Student: The target is a ferrous iron transporter FeoA-like domain-containing protein from Verrucomicrobiota.

Target sequence: MLPVIPKLTLSTAKCGEQLRVRHICPDCPHCVRLRELGFRDHVVVRKIADGAAVICLLMGTRLALGRELCDHVEVERFAA

Starting antibody Fv, numbered sequentially along each chain (H: heavy, L: light): VH: DVQLQESGPSLVKPSQTLSLTCSVTGDSIKDGIWSWIRKFPGNRLEYMGYVFDEEIKFYNPSLKSRISITRDTSKNQYYLDLNSVTTEDTATYYCANSNLDYWGQGTLVTVSA VL: DIVLTQSPATLSVTPGNSVSLSCRASQSINSVLHWYQQKSHESPRLLIKFASTLLSGIPSRFSGSGSGTDFTLSINSVETEDFGMYFCQQSYDELDTFGGGTKLEIK

The two are predicted to dock like this:
């Protein structure tokens, strides 16, 4: 059996997780917005709450992100 | 730029609910995260919590059973309710944005019989 | 809760001299520490964010350093308008916490 490893995004991560950004797409309008907010490859983000928006701490900055933006933030788990 | 201003009573009796309003100008509160902080006599600051919307809120665990933070986007205001106050709740109350770089001027609330 | 301990509680200084204010965290907070000034009857004013980033409009005599648990705010050549309270604050965790403050007063 060949395992399928699902992509982890800020949308699919659990609240409370410490995460590292793996990839931000270079050209899409959502990714341009994410870069303006300070997202870039390898930054640490912690998902705090999940509802009408996602609340996160991006390197100590508290942000509210629309869910459509969170689908574009590929992440990996990061143990402090 | 964003400006915040606290309003409400300056004197509240013990066991009552302390209710304050923060009026925000220069930006809409709809998509933001908005905070309350208080400063006790003796200069101790305490983060009280924040509101994003009707579901996503955070309250300092020390206040969790007594605190409610709500908003009204049509008035561009958000509110603090602190139930069952005692004299230990006497403090200057500030509203502020999410990352605490914009603060209101503060309002002193005295809890006294 | 992340506890921030500021020292000294009071610092008396003659204008023109330099001072350093200490803030120590109960656990590592990387560089997620911010410094505020509060004068009598005013709201807090953010001076430095992320340990060392000076906000626009803040005089260059203010500087910050440190990471992990030990942080310092330095004021080179204190001026009379610098007297007041100084607080550190962390936003590493969801619950923001503040240090107990250092009062900077004229000697």
């Amino acid at each position: 059996m060949l395992p399928v490893i699902p992509k982890l995004t800020l949308s699919t991560a659990k609240c409370g997780e410490q995460l590292r950004v793996r990839h931000i797409c270079p050209d899409c309008p959502h990714c341009v917005r994410l870069r303006e907010l300070g997202f870039r490859d390898h930054v640490v983000v912690r998902k705090i709450a999940d509802g009408a928006a996602v609340i996160c701490l991006l390197m100590g900055t508290r942000l509210a992100l629309g869910r459509e933006l969170c689908d574009h933030v590929e992440v990996e788990r990061f143990a402090a | 730029d964003v400006q915040l201003q606290e309003s409400g009573p300056s004197l509240v009796k013990p066991s009552q609910t302390l209710s304050l309003t923060c009026s925000v100008t220069g930006d809409s509160i709809k998509d933001g995260i908005w905070s309350w902080i208080r400063k006790f006599p003796g200069n101790r600051l305490e983060y009280m919590g924040y509101v994003f919307d009707e579901e996503i809120k955070f309250y300092n665990p020390s206040l969790k059973s007594r605190i409610s933070i709500t908003r009204d986007t049509s008035k561009n205001q958000y509110y603090l309710d602190l139930n069952s106050v005692t004299t230990e709740d006497t403090a200057t109350y500030y509203c502020a944005n999410s990352n605490l770089d914009y603060w209101g001027q503060g309002t002193l609330v005295t809890v006294s019989a | 809760d992340i506890v921030l301990t500021q020292s000294p509680a009071t610092l008396s200084v003659t204008p023109g001299n330099s001072v350093s204010l200490s803030c120590r965290a109960s656990q590592s907070i990387n560089s997620v520490l911010h410094w505020y000034q509060q004068k009598s009857h005013e709201s807090p004013r953010l001076l430095i964010k992320f340990a060392s980033t000076l906000l626009s409009g803040i005089p260059s005599r203010f500087s910050g350093s440190g990471s992990g648990t030990d942080f310092t705010l330095s004021i080179n050549s204190v001026e009379t308008e610098d007297f007041g309270m100084y607080f550190c604050q962390q936003s590493y965790d969801e619950l923001d916490t503040f240090g107990g403050g250092t009062k900077l007063e004229i000697k």

Tutor: Every structure and binding change here is a computed prediction, not a measurement.

Student: Does L:Asp93Met/L:Asp96Tyr weaken or strengthen association with the target?

Tutor: It is predicted to weaken it greatly. In the starting design, our reference, these CDR-L3 aspartates form salt bridges, L:Asp93 with target Arg46 and L:Asp96 with target Arg62. The mutant has no reliable pose. Losing both charge pairs is a plausible cause, though their shares cannot be separated.

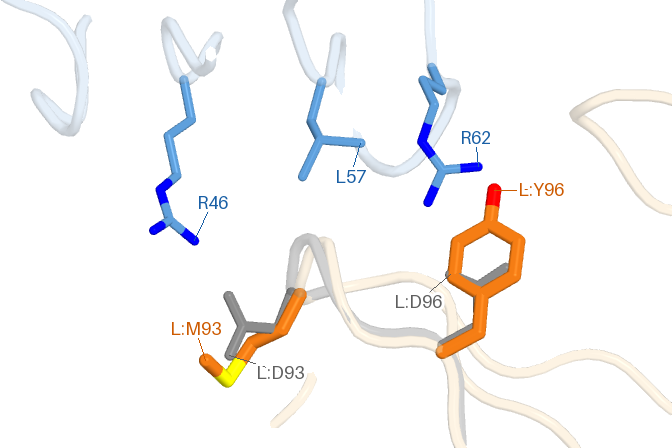
L:Asp93Met/L:Asp96Tyr overlaid on the reference pose near target Arg46 and Arg62, with old side chains gray, new ones orange and target residues blue. Throughout, dashed lines are the polar contacts of just the one model drawn; the discussion ignores those that don't recur across predictions.

Student: Could H:Ile33Phe/H:Tyr50Gly boost binding?

Tutor: No, it likely reduces it sharply. H:Ile33 in CDR-H1 rests against target Ile55, Arg62 and Ala64, and H:Tyr50 in CDR-H2 lies against that same arginine. The mutant cannot be placed with confidence. Phenylalanine may crowd one spot while glycine leaves a hollow at the other.

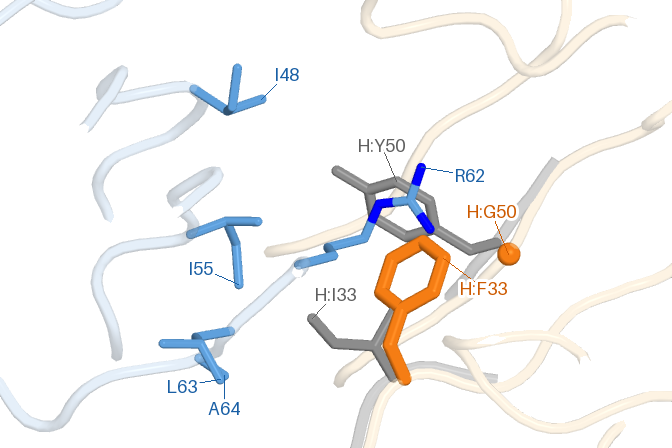
H:Ile33Phe/H:Tyr50Gly overlaid on the reference pose near target Ile55, Arg62 and Ala64.

Student: Say whether H:Tyr50Glu raises binding.

Tutor: It doesn't; predicted binding falls steeply. The glutamate still touches target Arg62 and adds a salt bridge to it, while L:Glu94 gains one with target Arg46. However, H:Ser98 trades its backbone hydrogen bond to target Arg62 for simple contact. Perhaps that arginine, already paired with L:Asp96, benefits more from an aromatic neighbor than from another charge.

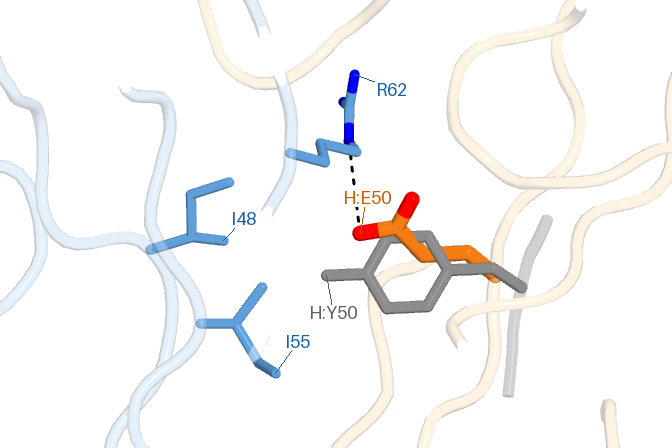
H:Tyr50Glu beside target Ile48, Ile55 and Arg62.

Student: I only have budget for mutants that improve binding. Does H:Glu55Asp/L:Tyr92Asp qualify?

Tutor: It qualifies; predicted binding goes up, and this becomes the reference. H:55 in CDR-H2 has no lasting target contact with either residue. L:Tyr92 in CDR-L3 grazes target Gln18 and Leu57, whereas the aspartate grazes Arg46 and Leu57. H:Ser98 also gains a hydrogen bond to the target Arg62 backbone. An acid near target Arg46 may help, but neither edit is tested alone.

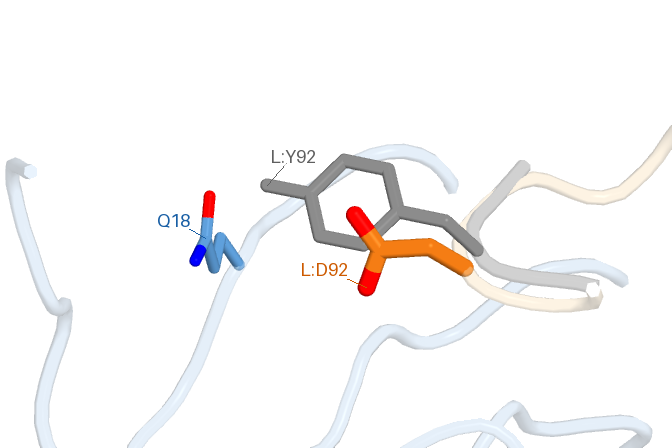
L:Tyr92Asp with target Gln18.

Student: How does L:Val32Thr change affinity?

Tutor: It probably raises it, so the edit is carried forward. Both residues at this CDR-L1 position sit against target Gly60, and L:Phe50 in CDR-L2 now settles back onto that glycine. Threonine keeps valine's branched shape but adds a hydroxyl, which may suit the exposed backbone of a glycine loop.

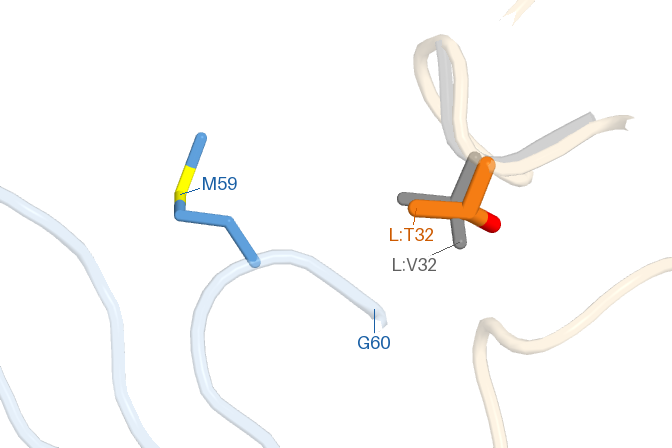
L:Val32Thr beside target Met59 and Gly60.

Student: Does H:Phe52Tyr lose or gain affinity relative to the reference?

Tutor: Neither, by prediction, so the reference stands. Both rings at this CDR-H2 position cover target Ala53, Ile55 and Ala64. The ring seems to do the work on this nonpolar patch, with the hydroxyl merely tolerated.

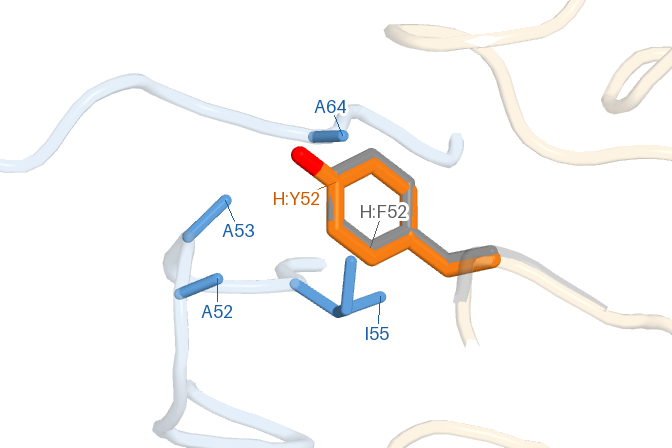
H:Phe52Tyr beside target Ala53, Ile55 and Ala64.

Student: Does H:Phe52Tyr/H:Ile56Leu/H:Ser98Asp/L:Ser31Arg weaken or strengthen the association?

Tutor: It strengthens it in the prediction, and all four edits enter the reference. H:Tyr52 keeps the ring's contacts. In CDR-H2, H:Ile56 touches target Gly51 and Ile55, while leucine also reaches Ala49 and Ala53. H:Asp98 in CDR-H3 keeps the backbone hydrogen bond to target Arg62, and H:Asn99 now leans on that arginine. L:31 in CDR-L1 makes no persistent contact either way. Wider nonpolar coverage and a favorable charge could both contribute, but the credit belongs to the set.

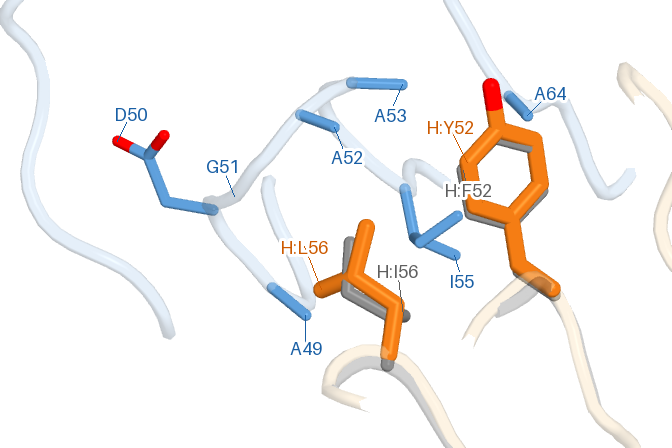
H:Ile56Leu/H:Phe52Tyr near target Ala49, Gly51, Ala53, Ile55 and Ala64.

Student: Could H:Ile33Leu/L:Glu94Leu boost binding?

Tutor: No, it likely reduces it a great deal. H:Leu33 touches target Ile55, Arg62, Leu63 and Ala64, just as isoleucine does. In CDR-L3, L:Leu94 stays against target Ile48, but the hydrogen bond from L:Glu94's backbone to target Arg62 disappears. New contacts, H:Tyr47 with target Arg62 and L:Ser91 with target Gly60, do not compensate. The lost bond, lost charge or altered shape at H:33 could be responsible.

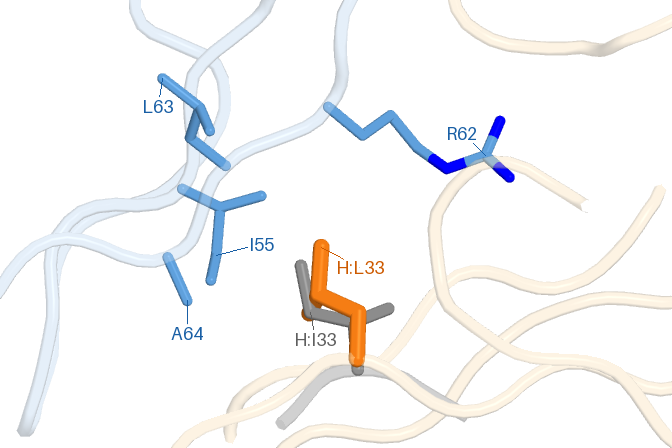
H:Ile33Leu beside target Ile55, Arg62, Leu63 and Ala64.

Student: Say whether H:Ile33Glu/H:Tyr50Leu/H:Tyr52Ile/L:Ser91Val raises binding.

Tutor: It doesn't; predicted binding is far lower, and no trustworthy pose emerges. A charge replaces the isoleucine facing target Ile55 and Ala64, and two contacting rings go. Valine also lacks the hydroxyl with which L:Ser91 in CDR-L3 bonds to the target Gly60 backbone. Any of these could hurt.

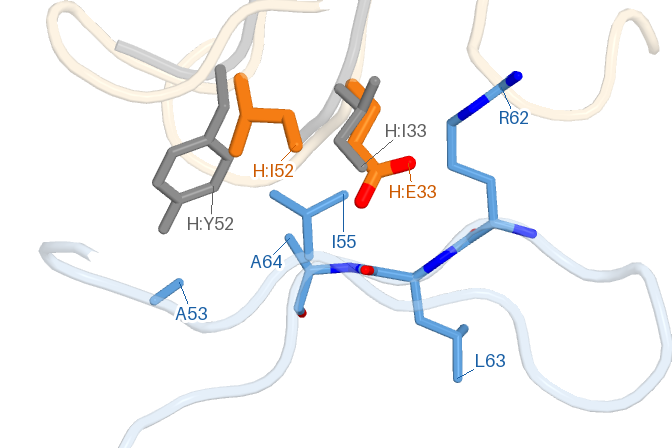
H:Ile33Glu/H:Tyr52Ile overlaid on the reference pose near target Ala53, Ile55, Arg62 and Ala64.

Student: Does H:Ile33Trp qualify as an improvement?

Tutor: It doesn't; predicted binding drops heavily, and the pose becomes uncertain. Isoleucine nestles against target Ile55, Arg62, Leu63 and Ala64, where tryptophan is probably too bulky. Since this edit stands alone, it shows directly that the position is sensitive.

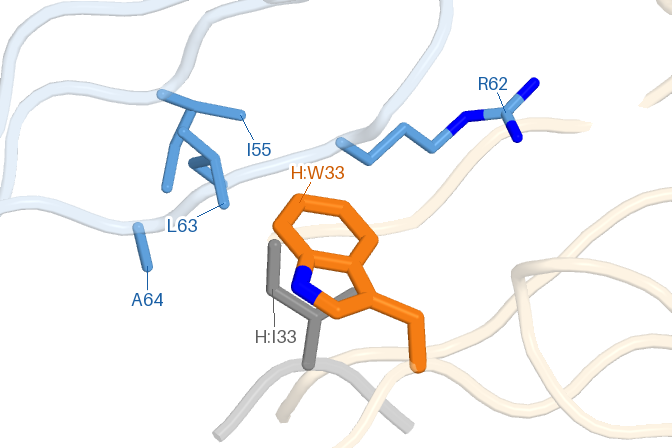
H:Ile33Trp beside target Ile55, Arg62, Leu63 and Ala64.

Student: How does H:Asp31Tyr/H:Tyr52Val/H:Asp98Glu/L:Phe50Ala change affinity?

Tutor: It probably lowers it greatly, with no dependable pose. In the reference, H:Asp31 in CDR-H1 only brushes target Ala64, and H:Asp98 bonds to target Arg62 through its backbone. Shrinking H:Tyr52 and L:Phe50 could uncover both the target Ile55 patch and Gly60, although the other edits may share the blame.

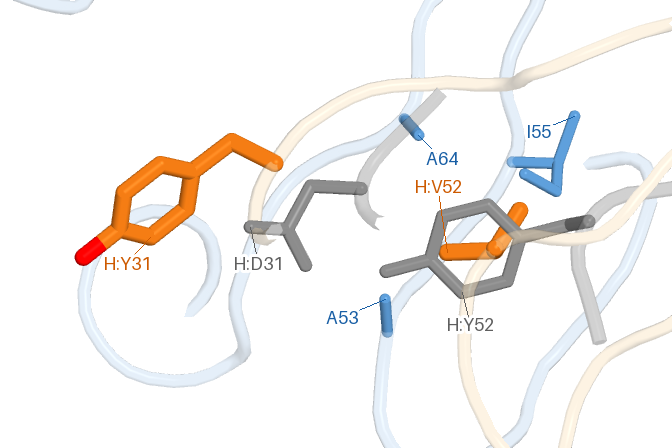
H:Tyr52Val/H:Asp31Tyr near target Ala53, Ile55 and Ala64.

Student: Does H:Tyr52Phe/L:Thr32Val/L:Leu55Val/L:Asp92Phe lose or gain affinity?

Tutor: It loses a lot of predicted affinity, which the contacts hardly explain. H:Phe52 and L:Val32 keep their target partners, and L:55 in CDR-L2 has none before or after. L:Phe92 skims target Arg46 as well as Leu57, and H:Asn99 gains contact with target Thr61. The mutant does undo the helpful threonine and return a ring to L:92, whereas the H:52 swap was neutral earlier.

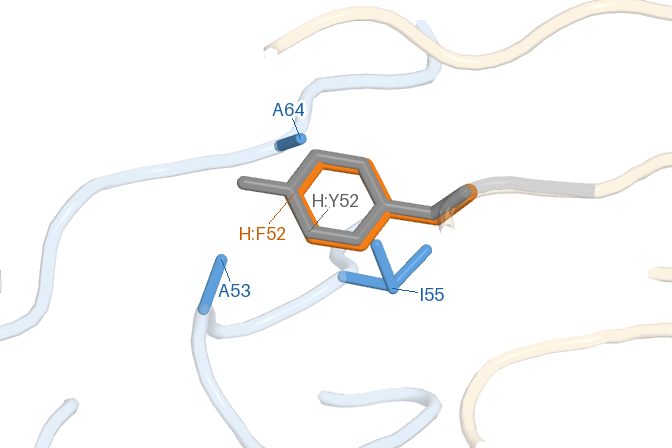
H:Tyr52Phe beside target Ala53, Ile55 and Ala64.

Student: Does H:Leu56Val/L:Thr32Pro weaken or strengthen the association?

Tutor: It is predicted to weaken it severely, leaving no convincing pose. Valine may be too short to span target Ala49, Gly51, Ala53 and Ile55 as leucine does. Proline may distort CDR-L1 where threonine meets target Gly60.

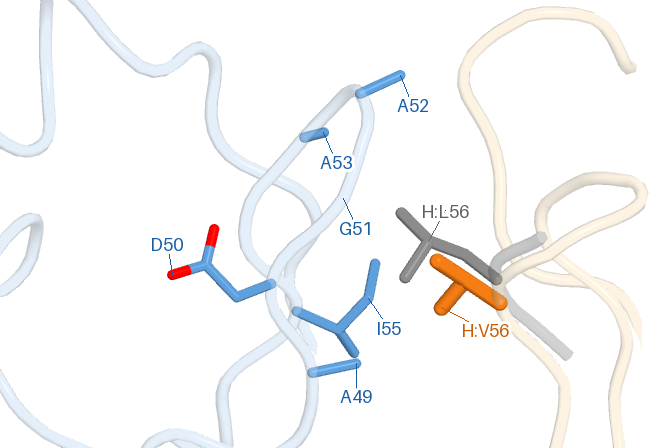
H:Leu56Val beside target Ala49, Gly51, Ala53 and Ile55.

Student: Could H:Asp98Asn/L:Phe50Val/L:Ser91Gly/L:Asp92Ala boost binding?

Tutor: No, it likely reduces it substantially. H:Asn98 touches target Arg62 and bonds to its backbone, replacing the bond from H:Asp98's own backbone, but H:Asn99 loses both its interactions with that arginine. L:Val50 leaves target Gly60 and only brushes Met59. L:Gly91 loses serine's bond to target Gly60, though L:His34 supplies one, and L:Ala92 stays peripheral. A looser grip on the glycine loop and two fewer acids are plausible causes.

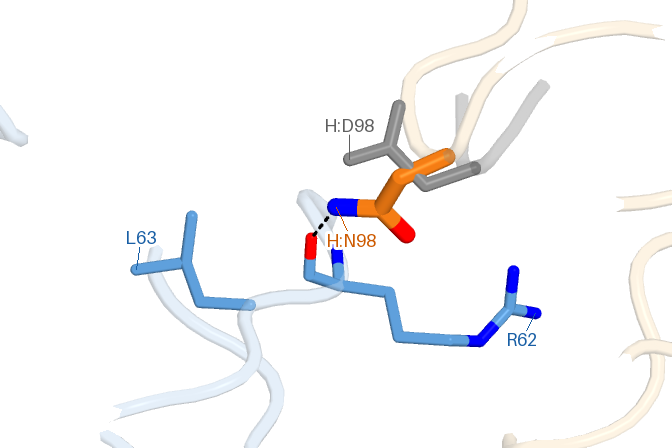
H:Asp98Asn beside target Arg62 and Leu63.

Student: Say whether H:Tyr52Arg/L:Asp96Thr raises binding.

Tutor: It doesn't; predicted binding falls far, and the mutant has no secure pose. Arginine brings a charge to where the ring covers target Ala53, Ile55 and Ala64, and threonine cannot keep the salt bridge with target Arg62. Either could be costly.

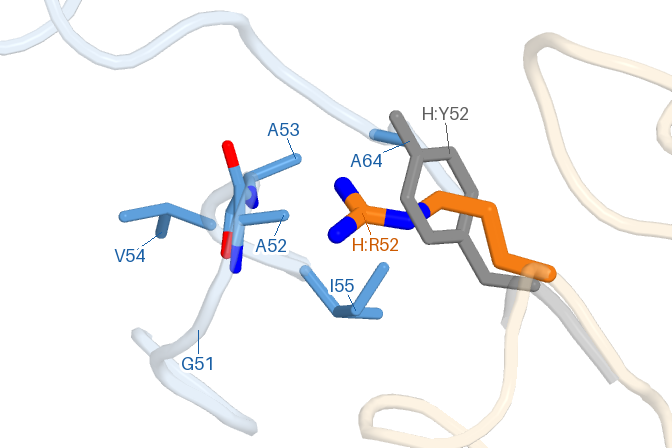
H:Tyr52Arg overlaid on the reference pose near target Ala53, Ile55 and Ala64.

Student: Which design is best overall?

Tutor: The one carrying H:Phe52Tyr/H:Glu55Asp/H:Ile56Leu/H:Ser98Asp and L:Ser31Arg/L:Val32Thr/L:Tyr92Asp. Its interface is modelled confidently, and its predicted binding is far better than the start's.

Final sequence: VH: DVQLQESGPSLVKPSQTLSLTCSVTGDSIKDGIWSWIRKFPGNRLEYMGYVYDEDLKFYNPSLKSRISITRDTSKNQYYLDLNSVTTEDTATYYCANDNLDYWGQGTLVTVSA VL: DIVLTQSPATLSVTPGNSVSLSCRASQSINRTLHWYQQKSHESPRLLIKFASTLLSGIPSRFSGSGSGTDFTLSINSVETEDFGMYFCQQSDDELDTFGGGTKLEIK

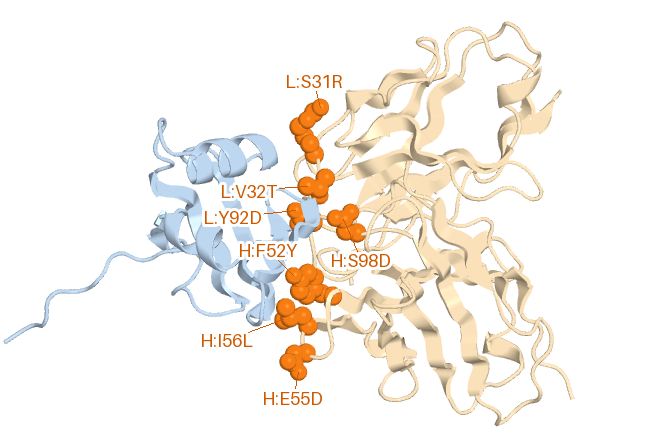
The final complex, with the target pale blue, the binder pale orange and side chains that differ from the start as orange spheres.

Student: What does this target want from a binder?

Tutor: The predictions favor surrounding target Arg62 with an acid at L:96, an aromatic ring at H:50 and hydrogen bonds from H:Asp98, H:Asn99 and L:Glu94. L:Asp93 pairs with target Arg46, and aspartate appears in the best design at neighboring L:92.

For the nonpolar patch around target Ile55, they favor isoleucine at H:33, phenylalanine or tyrosine at H:52, and leucine at H:56. Around target Gly60, they favor small polar L:Thr32 and L:Ser91 alongside the ring of L:Phe50.

The clearest things to avoid are tryptophan at H:33 and glutamate at H:50, despite its extra salt bridge. Removing the CDR-L3 acids, shrinking the contacting rings or putting charge on the nonpolar patch also looks unfavorable, though that evidence comes from combined edits.